The target was the ribonuclease P protein component from Acididesulfobacter.

Target sequence: MSLEHNYKFGKNYHLKNKKEIDKIFKEGKKKIINNIIIFFNHSENFKYAVGFKKHKFKASEKNYIKRKIKEYLRLNKFSLKNFNCVIVVLKYPCCSFQSFYNDLNFLFSSKHDIIS

Starting minibinder: MEPSYMIIEIEKLPNGKYKITARIVANSLKEKIELLEKKVEAMEDLIEIIESLKGSDDEAVKEDKNLKLKAFRKKLENFKKLLEELTEEFKKLQ

This is the structural model for those sequences.
Amino acid sequence: MSLEHNYKFGKNYHLKNKKEIDKIFKEGKKKIINNIIIFFNHSENFKYAVGFKKHKFKASEKNYIKRKIKEYLRLNKFSLKNFNCVIVVLKYPCCSFQSFYNDLNFLFSSKHDIIS
Amino acid sequence: MEPSYMIIEIEKLPNGKYKITARIVANSLKEKIELLEKKVEAMEDLIEIIESLKGSDDEAVKEDKNLKLKAFRKKLENFKKLLEELTEEFKKLQ
């Protein structure tokens, strides 16, 4: 039930509009932790996109990282309000995906400071 | 033992200027140098991303782009200078 009806988080929460993505890059606030850059801006509903530094990732690595980011966001969706973001990954996680999750949590745990 | 990390926060203030705060948490001078190198690379990548964006006909948007890039390049220069200083300090300890 919730997985199929929460299918919205996978598709409906994804930024697809090139103009919206460009606007976030141009006008958004920016936060960097380790190998992740997040660009974010105020919005009524949460949406996200994932980007990668050119020539640093195989396709399988991109897909795996996208799934891990989606997993993190799904588990924290009730805290994801009032901003859009683009998450740019600069290097494949060199330590562990727990470290990658800690970086994501650091970025998103201060989202009130980011928005306000 | 706390994990090592670096973070940069960039915010446009109401007066139009950019506030760039940066922090490194490291357990050794060598580790601090490595994290500062990451900070330099990440800032270079950010500048490249902003430079690659299409221009705007809006003069306020053009001016904002120029102001943020100037602030980012200045901060990058400061990071590079600090990196040189810490590297020299590390060499003296060898």

The structures and binding effects described here all came from computational prediction, and none was measured.

## Variant 1: Leu53Asp

There was reason to expect much weaker binding from Leu53Asp. In the starting design, which was the first template, this binder loop leucine rested against the target's Phe25 and Lys26. With aspartate, no reliable bound arrangement emerged. A short, charged side chain was probably a poor substitute beside an aromatic ring.

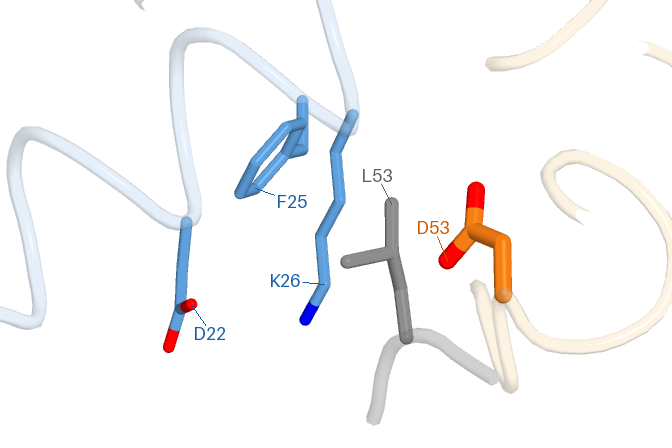
Leu53Asp near target Asp22, Phe25 and Lys26, with the old side chain gray, the new one orange and target residues blue. Each close-up shows one of several predicted models, with close polar atoms joined by dashes; the text counts only contacts that most of the models share.

## Variant 2: Lys54Glu

Prediction placed Lys54Glu far below the template. Lys54, in the same binder loop, had only grazed the target's Lys26, and the glutamate variant could not be placed on the target with confidence. An acid near a lysine might have seemed attractive, and so faint an original contact did not explain the loss.

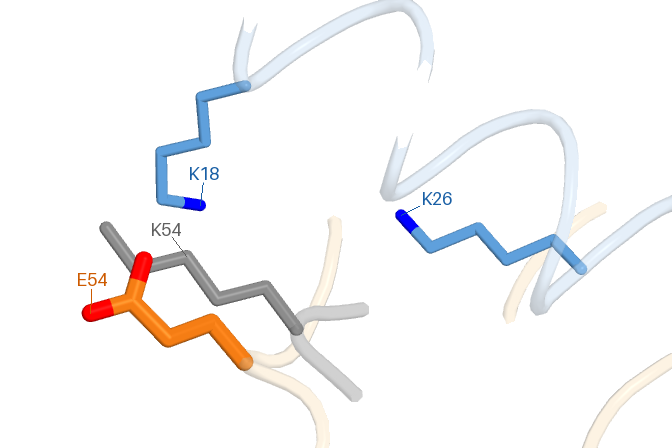
Lys54Glu with target Lys18 and Lys26.

## Variant 3: Glu41Gln

Introducing Glu41Gln raised the predicted affinity, and this variant became the template. Glu41, in the binder's first helix, had made no steady target contact, and the neutral glutamine only brushed the target's Lys53. Elsewhere, binder Glu11 came to lie against target Lys29, and binder Leu46 against target Ile32. The gain may have come from these indirect adjustments.

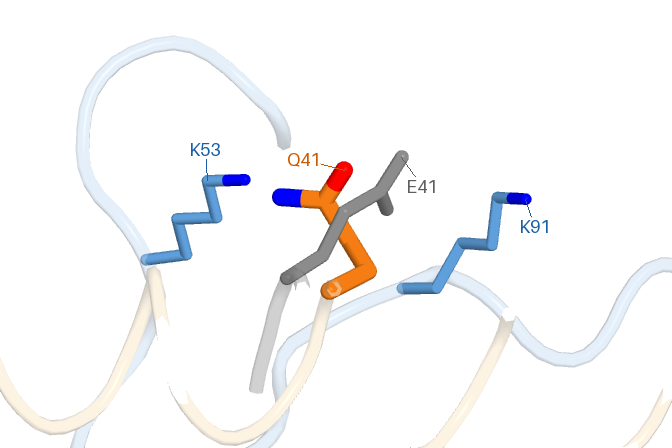
Glu41Gln with target Lys53 and Lys91.

## Variant 4: Lys38Gln

With Lys38Gln, the modelled interaction was more favourable, and the mutation was carried forward. The lysine, also in the first helix, had no lasting contact with the target. Glutamine formed a hydrogen bond to Asn35 in a target loop, although binder Leu46 lost its contact with target Ile32. An amide can both donate and accept hydrogen bonds, which plausibly suited this asparagine-bearing loop.

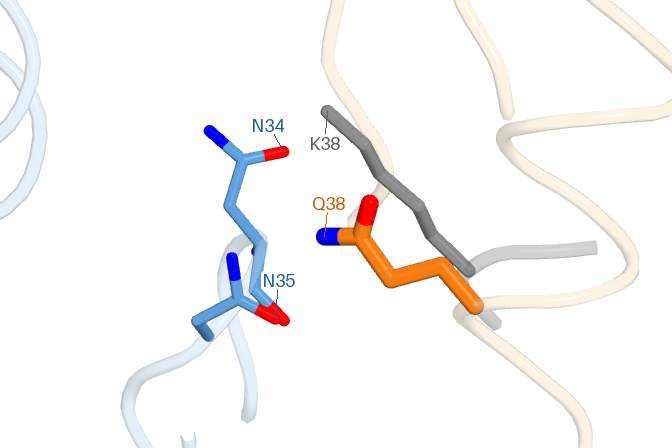
Lys38Gln with target Asn34 and Asn35.

## Variant 5: Arg23Lys

Arg23Lys was expected to weaken binding greatly. Neither residue at this position in the binder's second strand engaged the target steadily, but binder Ile7 lost its packing against target Ile33. The arginine may have supported the binder's own sheet, though the contacts left the size of the effect unexplained.

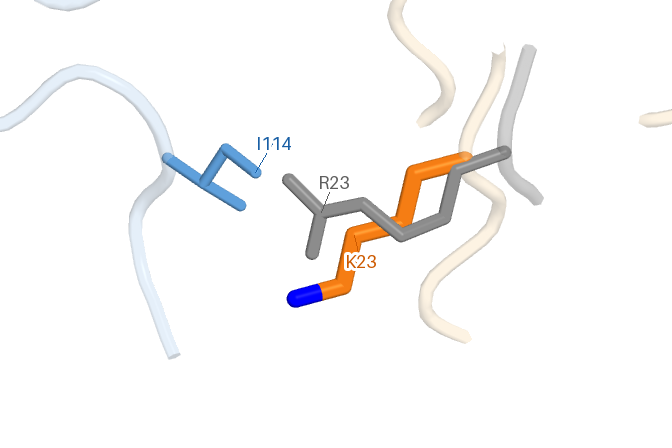
Arg23Lys with target Ile114.

## Variant 6: Ile8Leu

Ile8Leu fell far below the template in predicted binding. Ile8, in the binder's first strand, had shared backbone hydrogen bonding with Ile32 in a target strand and had also packed against it. Leucine gave no dependable complex. Isoleucine branches at its beta carbon, a shape that favours strands, so even its isomer may have upset the pairing.

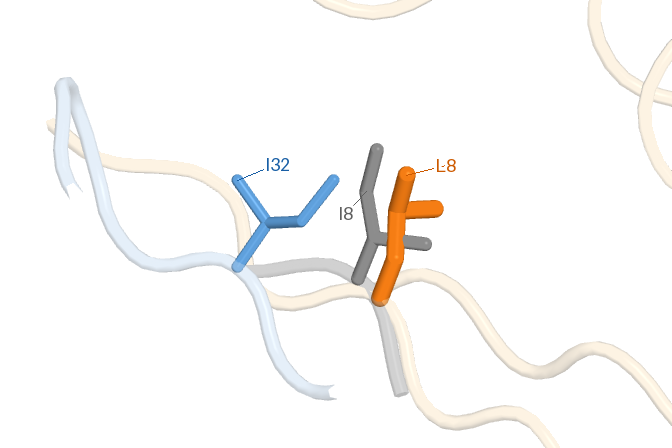
Ile8Leu, laid onto the earlier design's pose, with target Ile32.

## Variant 7: Lys68Ile

Introducing Lys68Ile sharply lowered the computed affinity. From the binder's second helix, Lys68 had hydrogen-bonded to the backbone of target Lys26, despite lying near the like charge of target Lys30. Isoleucine removed that charge and packed against Lys30, but could not make the bond. The hydrogen bond apparently mattered more than the repulsion.

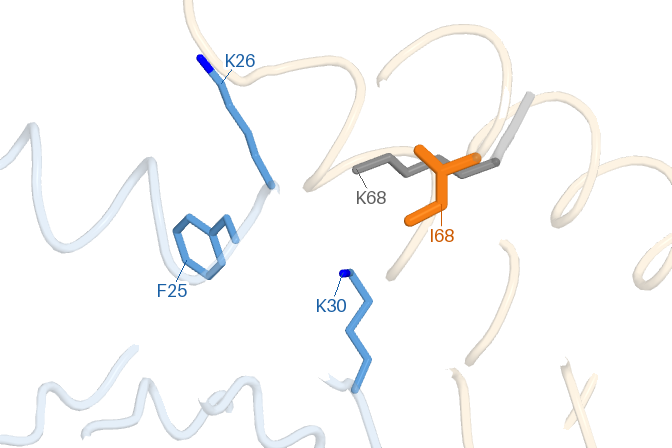
Lys68Ile with target Phe25, Lys26 and Lys30.

## Variant 8: Glu9Pro

Under Glu9Pro, the predicted interaction was strongly disfavoured. Glu9, in the binder's first strand, had lain along the target's Lys31 and formed a salt bridge with it. The proline variant found no trustworthy binding position. Proline removed the charge and, with its restricted backbone and missing amide hydrogen, probably distorted the strand as well.

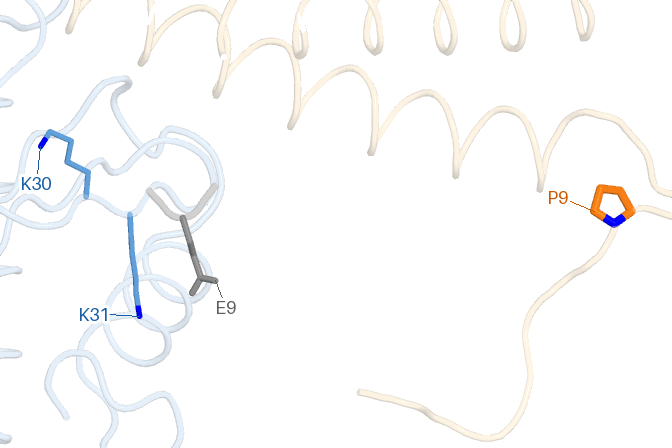
Glu9Pro, laid onto the earlier design's pose, with target Lys30 and Lys31.

## Variant 9: Gln41Glu

There was reason to expect little change in binding from Gln41Glu, and the template kept its glutamine. Restoring glutamate turned a marginal contact with target Lys53 into a salt bridge, without evident benefit. With binder Gln38 now present, either residue served, so the earlier gain did not reflect a general preference for glutamine here.

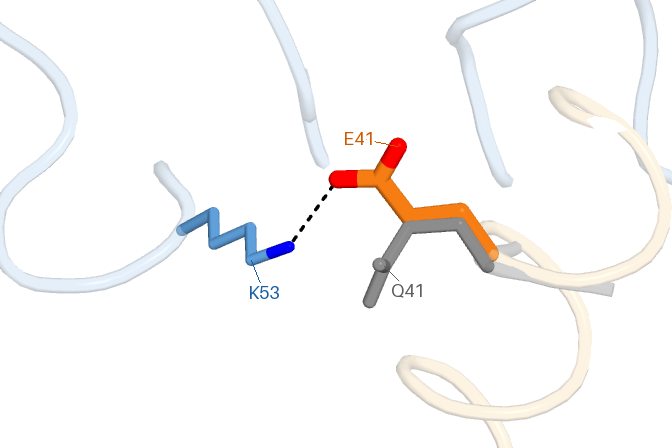
Gln41Glu with target Lys53.

## Variant 10: Ile8Phe

The calculations put Ile8Phe far behind the template. Where binder Ile8 had paired with and packed on target Ile32, phenylalanine left the complex without a credible arrangement. Like leucine, it is hydrophobic but lacks a beta branch. Together, the two variants suggested that this position depended on shape as well as hydrophobicity.

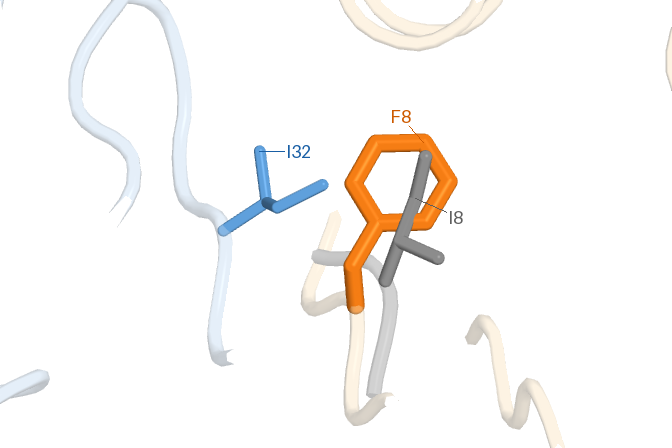
Ile8Phe with target Ile32.

## Variant 11: Asp45Asn

Introducing Asp45Asn cut the predicted affinity severely. Asp45, in the binder's first helix, had packed against target Lys53 and Leu90 and formed a salt bridge with the lysine. Asparagine kept both packing contacts but offered a hydrogen bond in place of the bridge. Because the two side chains are nearly the same shape, the result pointed to the negative charge.

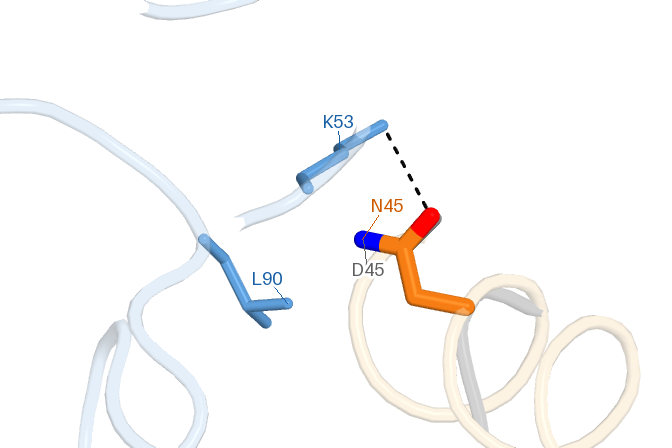
Asp45Asn with target Lys53 and Leu90.

## Variant 12: Ile7Val

With Ile7Val, the modelled interaction was essentially unaffected, and isoleucine stayed in the template. Both side chains reached from the binder's first strand to the target's Ile33 and Phe106. Valine is one carbon smaller but still hydrophobic and beta-branched, which seemed sufficient for this patch.

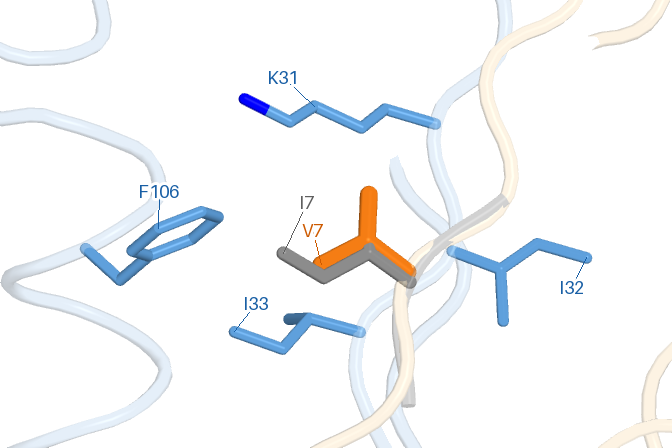
Ile7Val with target Lys31, Ile32, Ile33 and Phe106.

## Variant 13: Ala42Lys

Much weaker binding was expected from Ala42Lys. The small methyl group of Ala42, in the binder's first helix, had sat against target Ile32. With lysine, the binder's position on the target became uncertain. A long, charged side chain probably could not be accommodated where the helix approached this hydrophobic residue so closely.

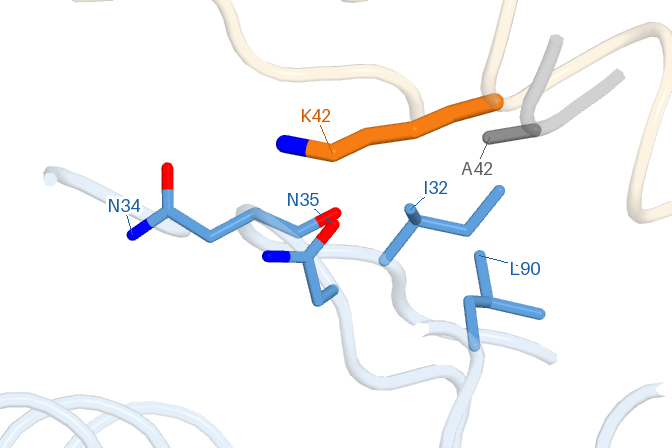
Ala42Lys with target Ile32, Asn34, Asn35 and Leu90.

## Variant 14: Lys39Leu

Prediction ranked Lys39Leu above the template, and it joined Gln38 and Gln41 in the new one. Neither lysine nor leucine at this first-helix position touched the target consistently, but binder Leu46 gained packing against target Ile37. Leucine may have steadied the helix or adjusted how it sat, so any benefit appeared indirect.

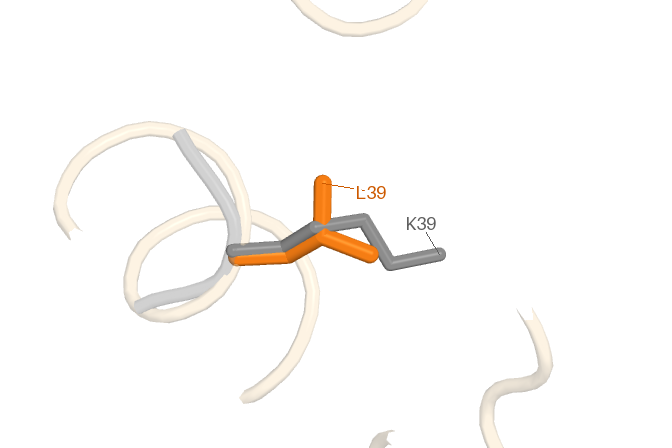
Lys39Leu, with no target residue close enough to be drawn.

## Variant 15: Ile7Met

Introducing Ile7Met left the computed affinity about the same, and it was not adopted. Binder Ile7 had touched both Ile33 and Phe106 of the target, whereas the flexible methionine touched only Phe106. The position therefore seemed tolerant of different hydrophobic shapes. It also appeared unlikely that losing the Ile33 contact alone had accounted for the Arg23Lys result.

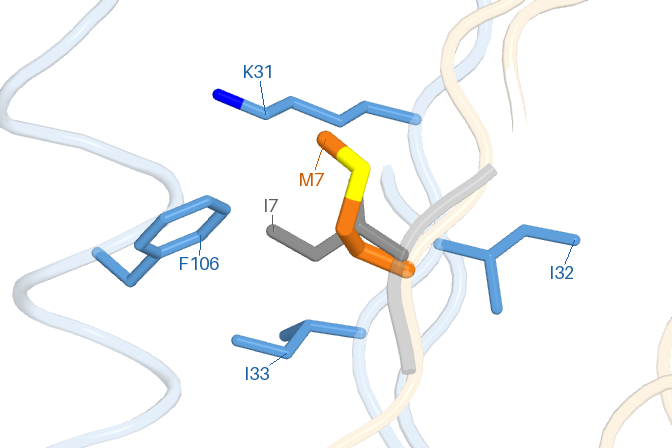
Ile7Met with target Lys31, Ile32, Ile33 and Phe106.

## Variant 16: Glu9Tyr

Under Glu9Tyr, the predicted interaction was far less favourable. Tyrosine still packed against target Lys31, but the glutamate's salt bridge was gone, and binder Leu46 lost contact with target Ile37. Proline and tyrosine had both removed the acid, which suggested that charge pairing with Lys31 contributed something packing could not replace.

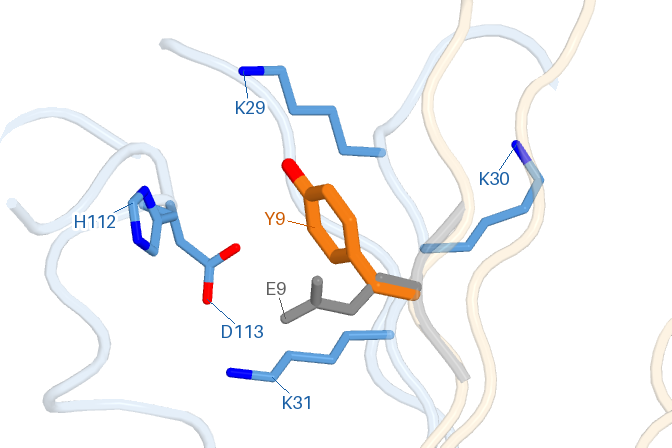
Glu9Tyr with target Lys29, Lys30, Lys31, His112 and Asp113.

## Variant 17: Lys68Val

There was reason to expect a large loss of binding from Lys68Val. The binder lysine's hydrogen bond to the backbone of target Lys26 disappeared, and valine made no steady target contact. Packing gained between binder Glu11 and target Lys29 did not compensate. As with isoleucine, the likely problem was a side chain too short and nonpolar to bond with that backbone.

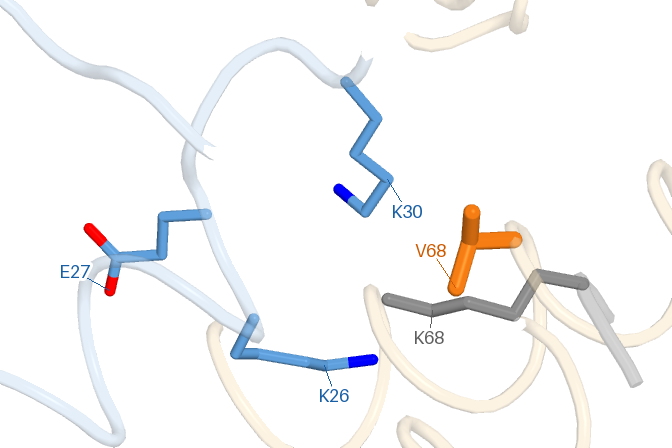
Lys68Val with target Lys26, Glu27 and Lys30.

## Variant 18: Met6Pro

Met6Pro ranked far below the template in modelled binding. Met6, in the binder's first strand, had packed against target Asn34 and used its backbone to hydrogen-bond with both the backbone and side chain of that residue. No convincing complex was obtained with proline, whose backbone nitrogen cannot donate a hydrogen bond. It probably broke this end of the strand pairing.

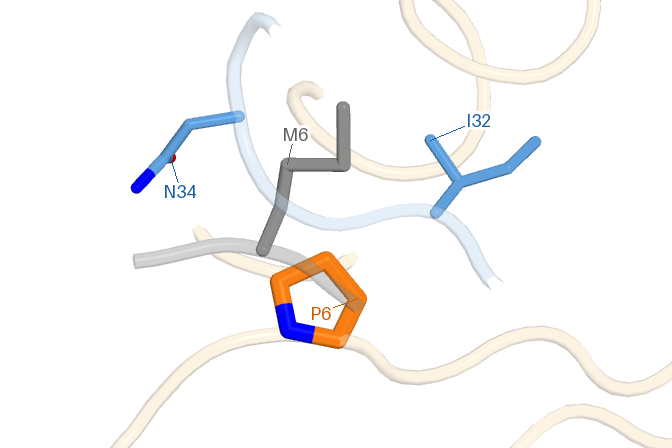
Met6Pro with target Ile32 and Asn34.

## Variant 19: Asp45Arg

Introducing Asp45Arg greatly lowered the predicted affinity. Arginine gave up the salt bridge to target Lys53, instead packing on target Ile37 and Leu90 and hydrogen-bonding to the backbone of target Phe52. Binder Leu53 gained contact with target Asp22, but binder Gln38 lost the backbone hydrogen bond and packing it had by then with target Asn34, and binder Leu46 left target Ile37. As with asparagine, the missing negative charge was the likely cause, here perhaps compounded by bulk.

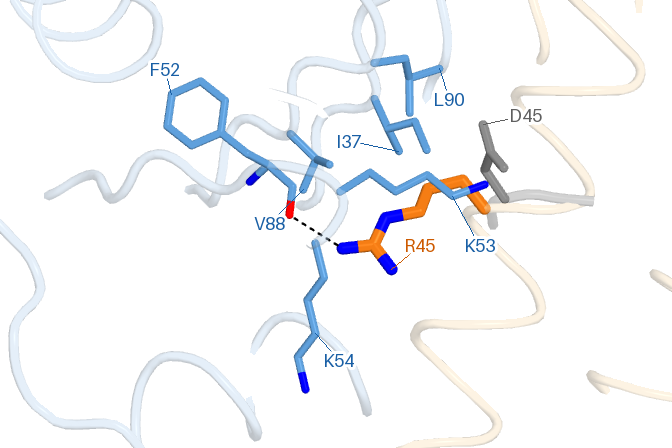
Asp45Arg with target Ile37, Phe52, Lys53, Lys54, Val88 and Leu90.

## The resulting design

The best design carried Lys38Gln, Lys39Leu and Glu41Gln, all in the first helix. It was predicted to bind far better than the starting design, with a confidently modelled interface.

Final sequence: MEPSYMIIEIEKLPNGKYKITARIVANSLKEKIELLEQLVQAMEDLIEIIESLKGSDDEAVKEDKNLKLKAFRKKLENFKKLLEELTEEFKKLQ

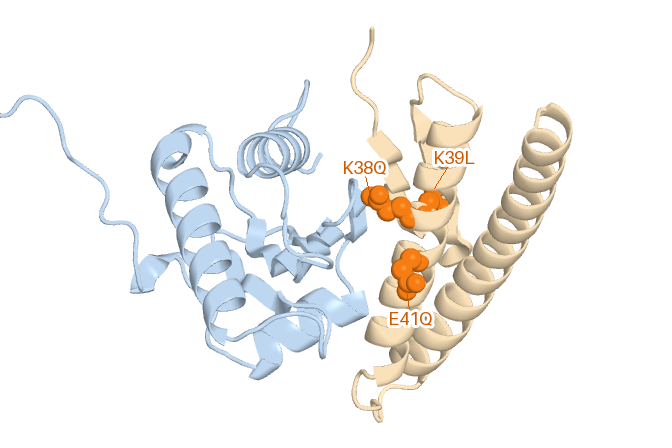
The final complex, with the target pale blue, the binder pale orange and the side chains that differ from the start as orange spheres.

## What the predictions favoured

The predictions favoured a binder strand pairing through residues 6, 8 and 10 with target Asn34, Ile32 and Lys30. Position 8 preferred isoleucine to leucine or phenylalanine, while position 7, facing target Ile33 and Phe106, accepted isoleucine, valine or methionine. Proline was disfavoured at both strand positions tried.

Around this strand, the models favoured acids at binder positions 9 and 45, opposite target Lys31 and Lys53, and a lysine at 68 to reach the backbone of target Lys26. They favoured small alanine at 42 against target Ile32, leucine at 53 against target Phe25, glutamine at 38 beside the target's asparagine loop and, indirectly, leucine at 39. Position 41 took glutamine or glutamate. Binder Leu46 and Ile49 covered target Ile37, Phe39 and Phe25, and binder Phe72 lay on target Lys30, though these were never varied.

The changes to avoid, according to the predictions, were removing either salt-bridging acid, placing a short hydrophobic residue at 68, or putting charge at 42 or 53. Binder Arg23 and Lys54 were also best retained, although they made little direct contact with the target.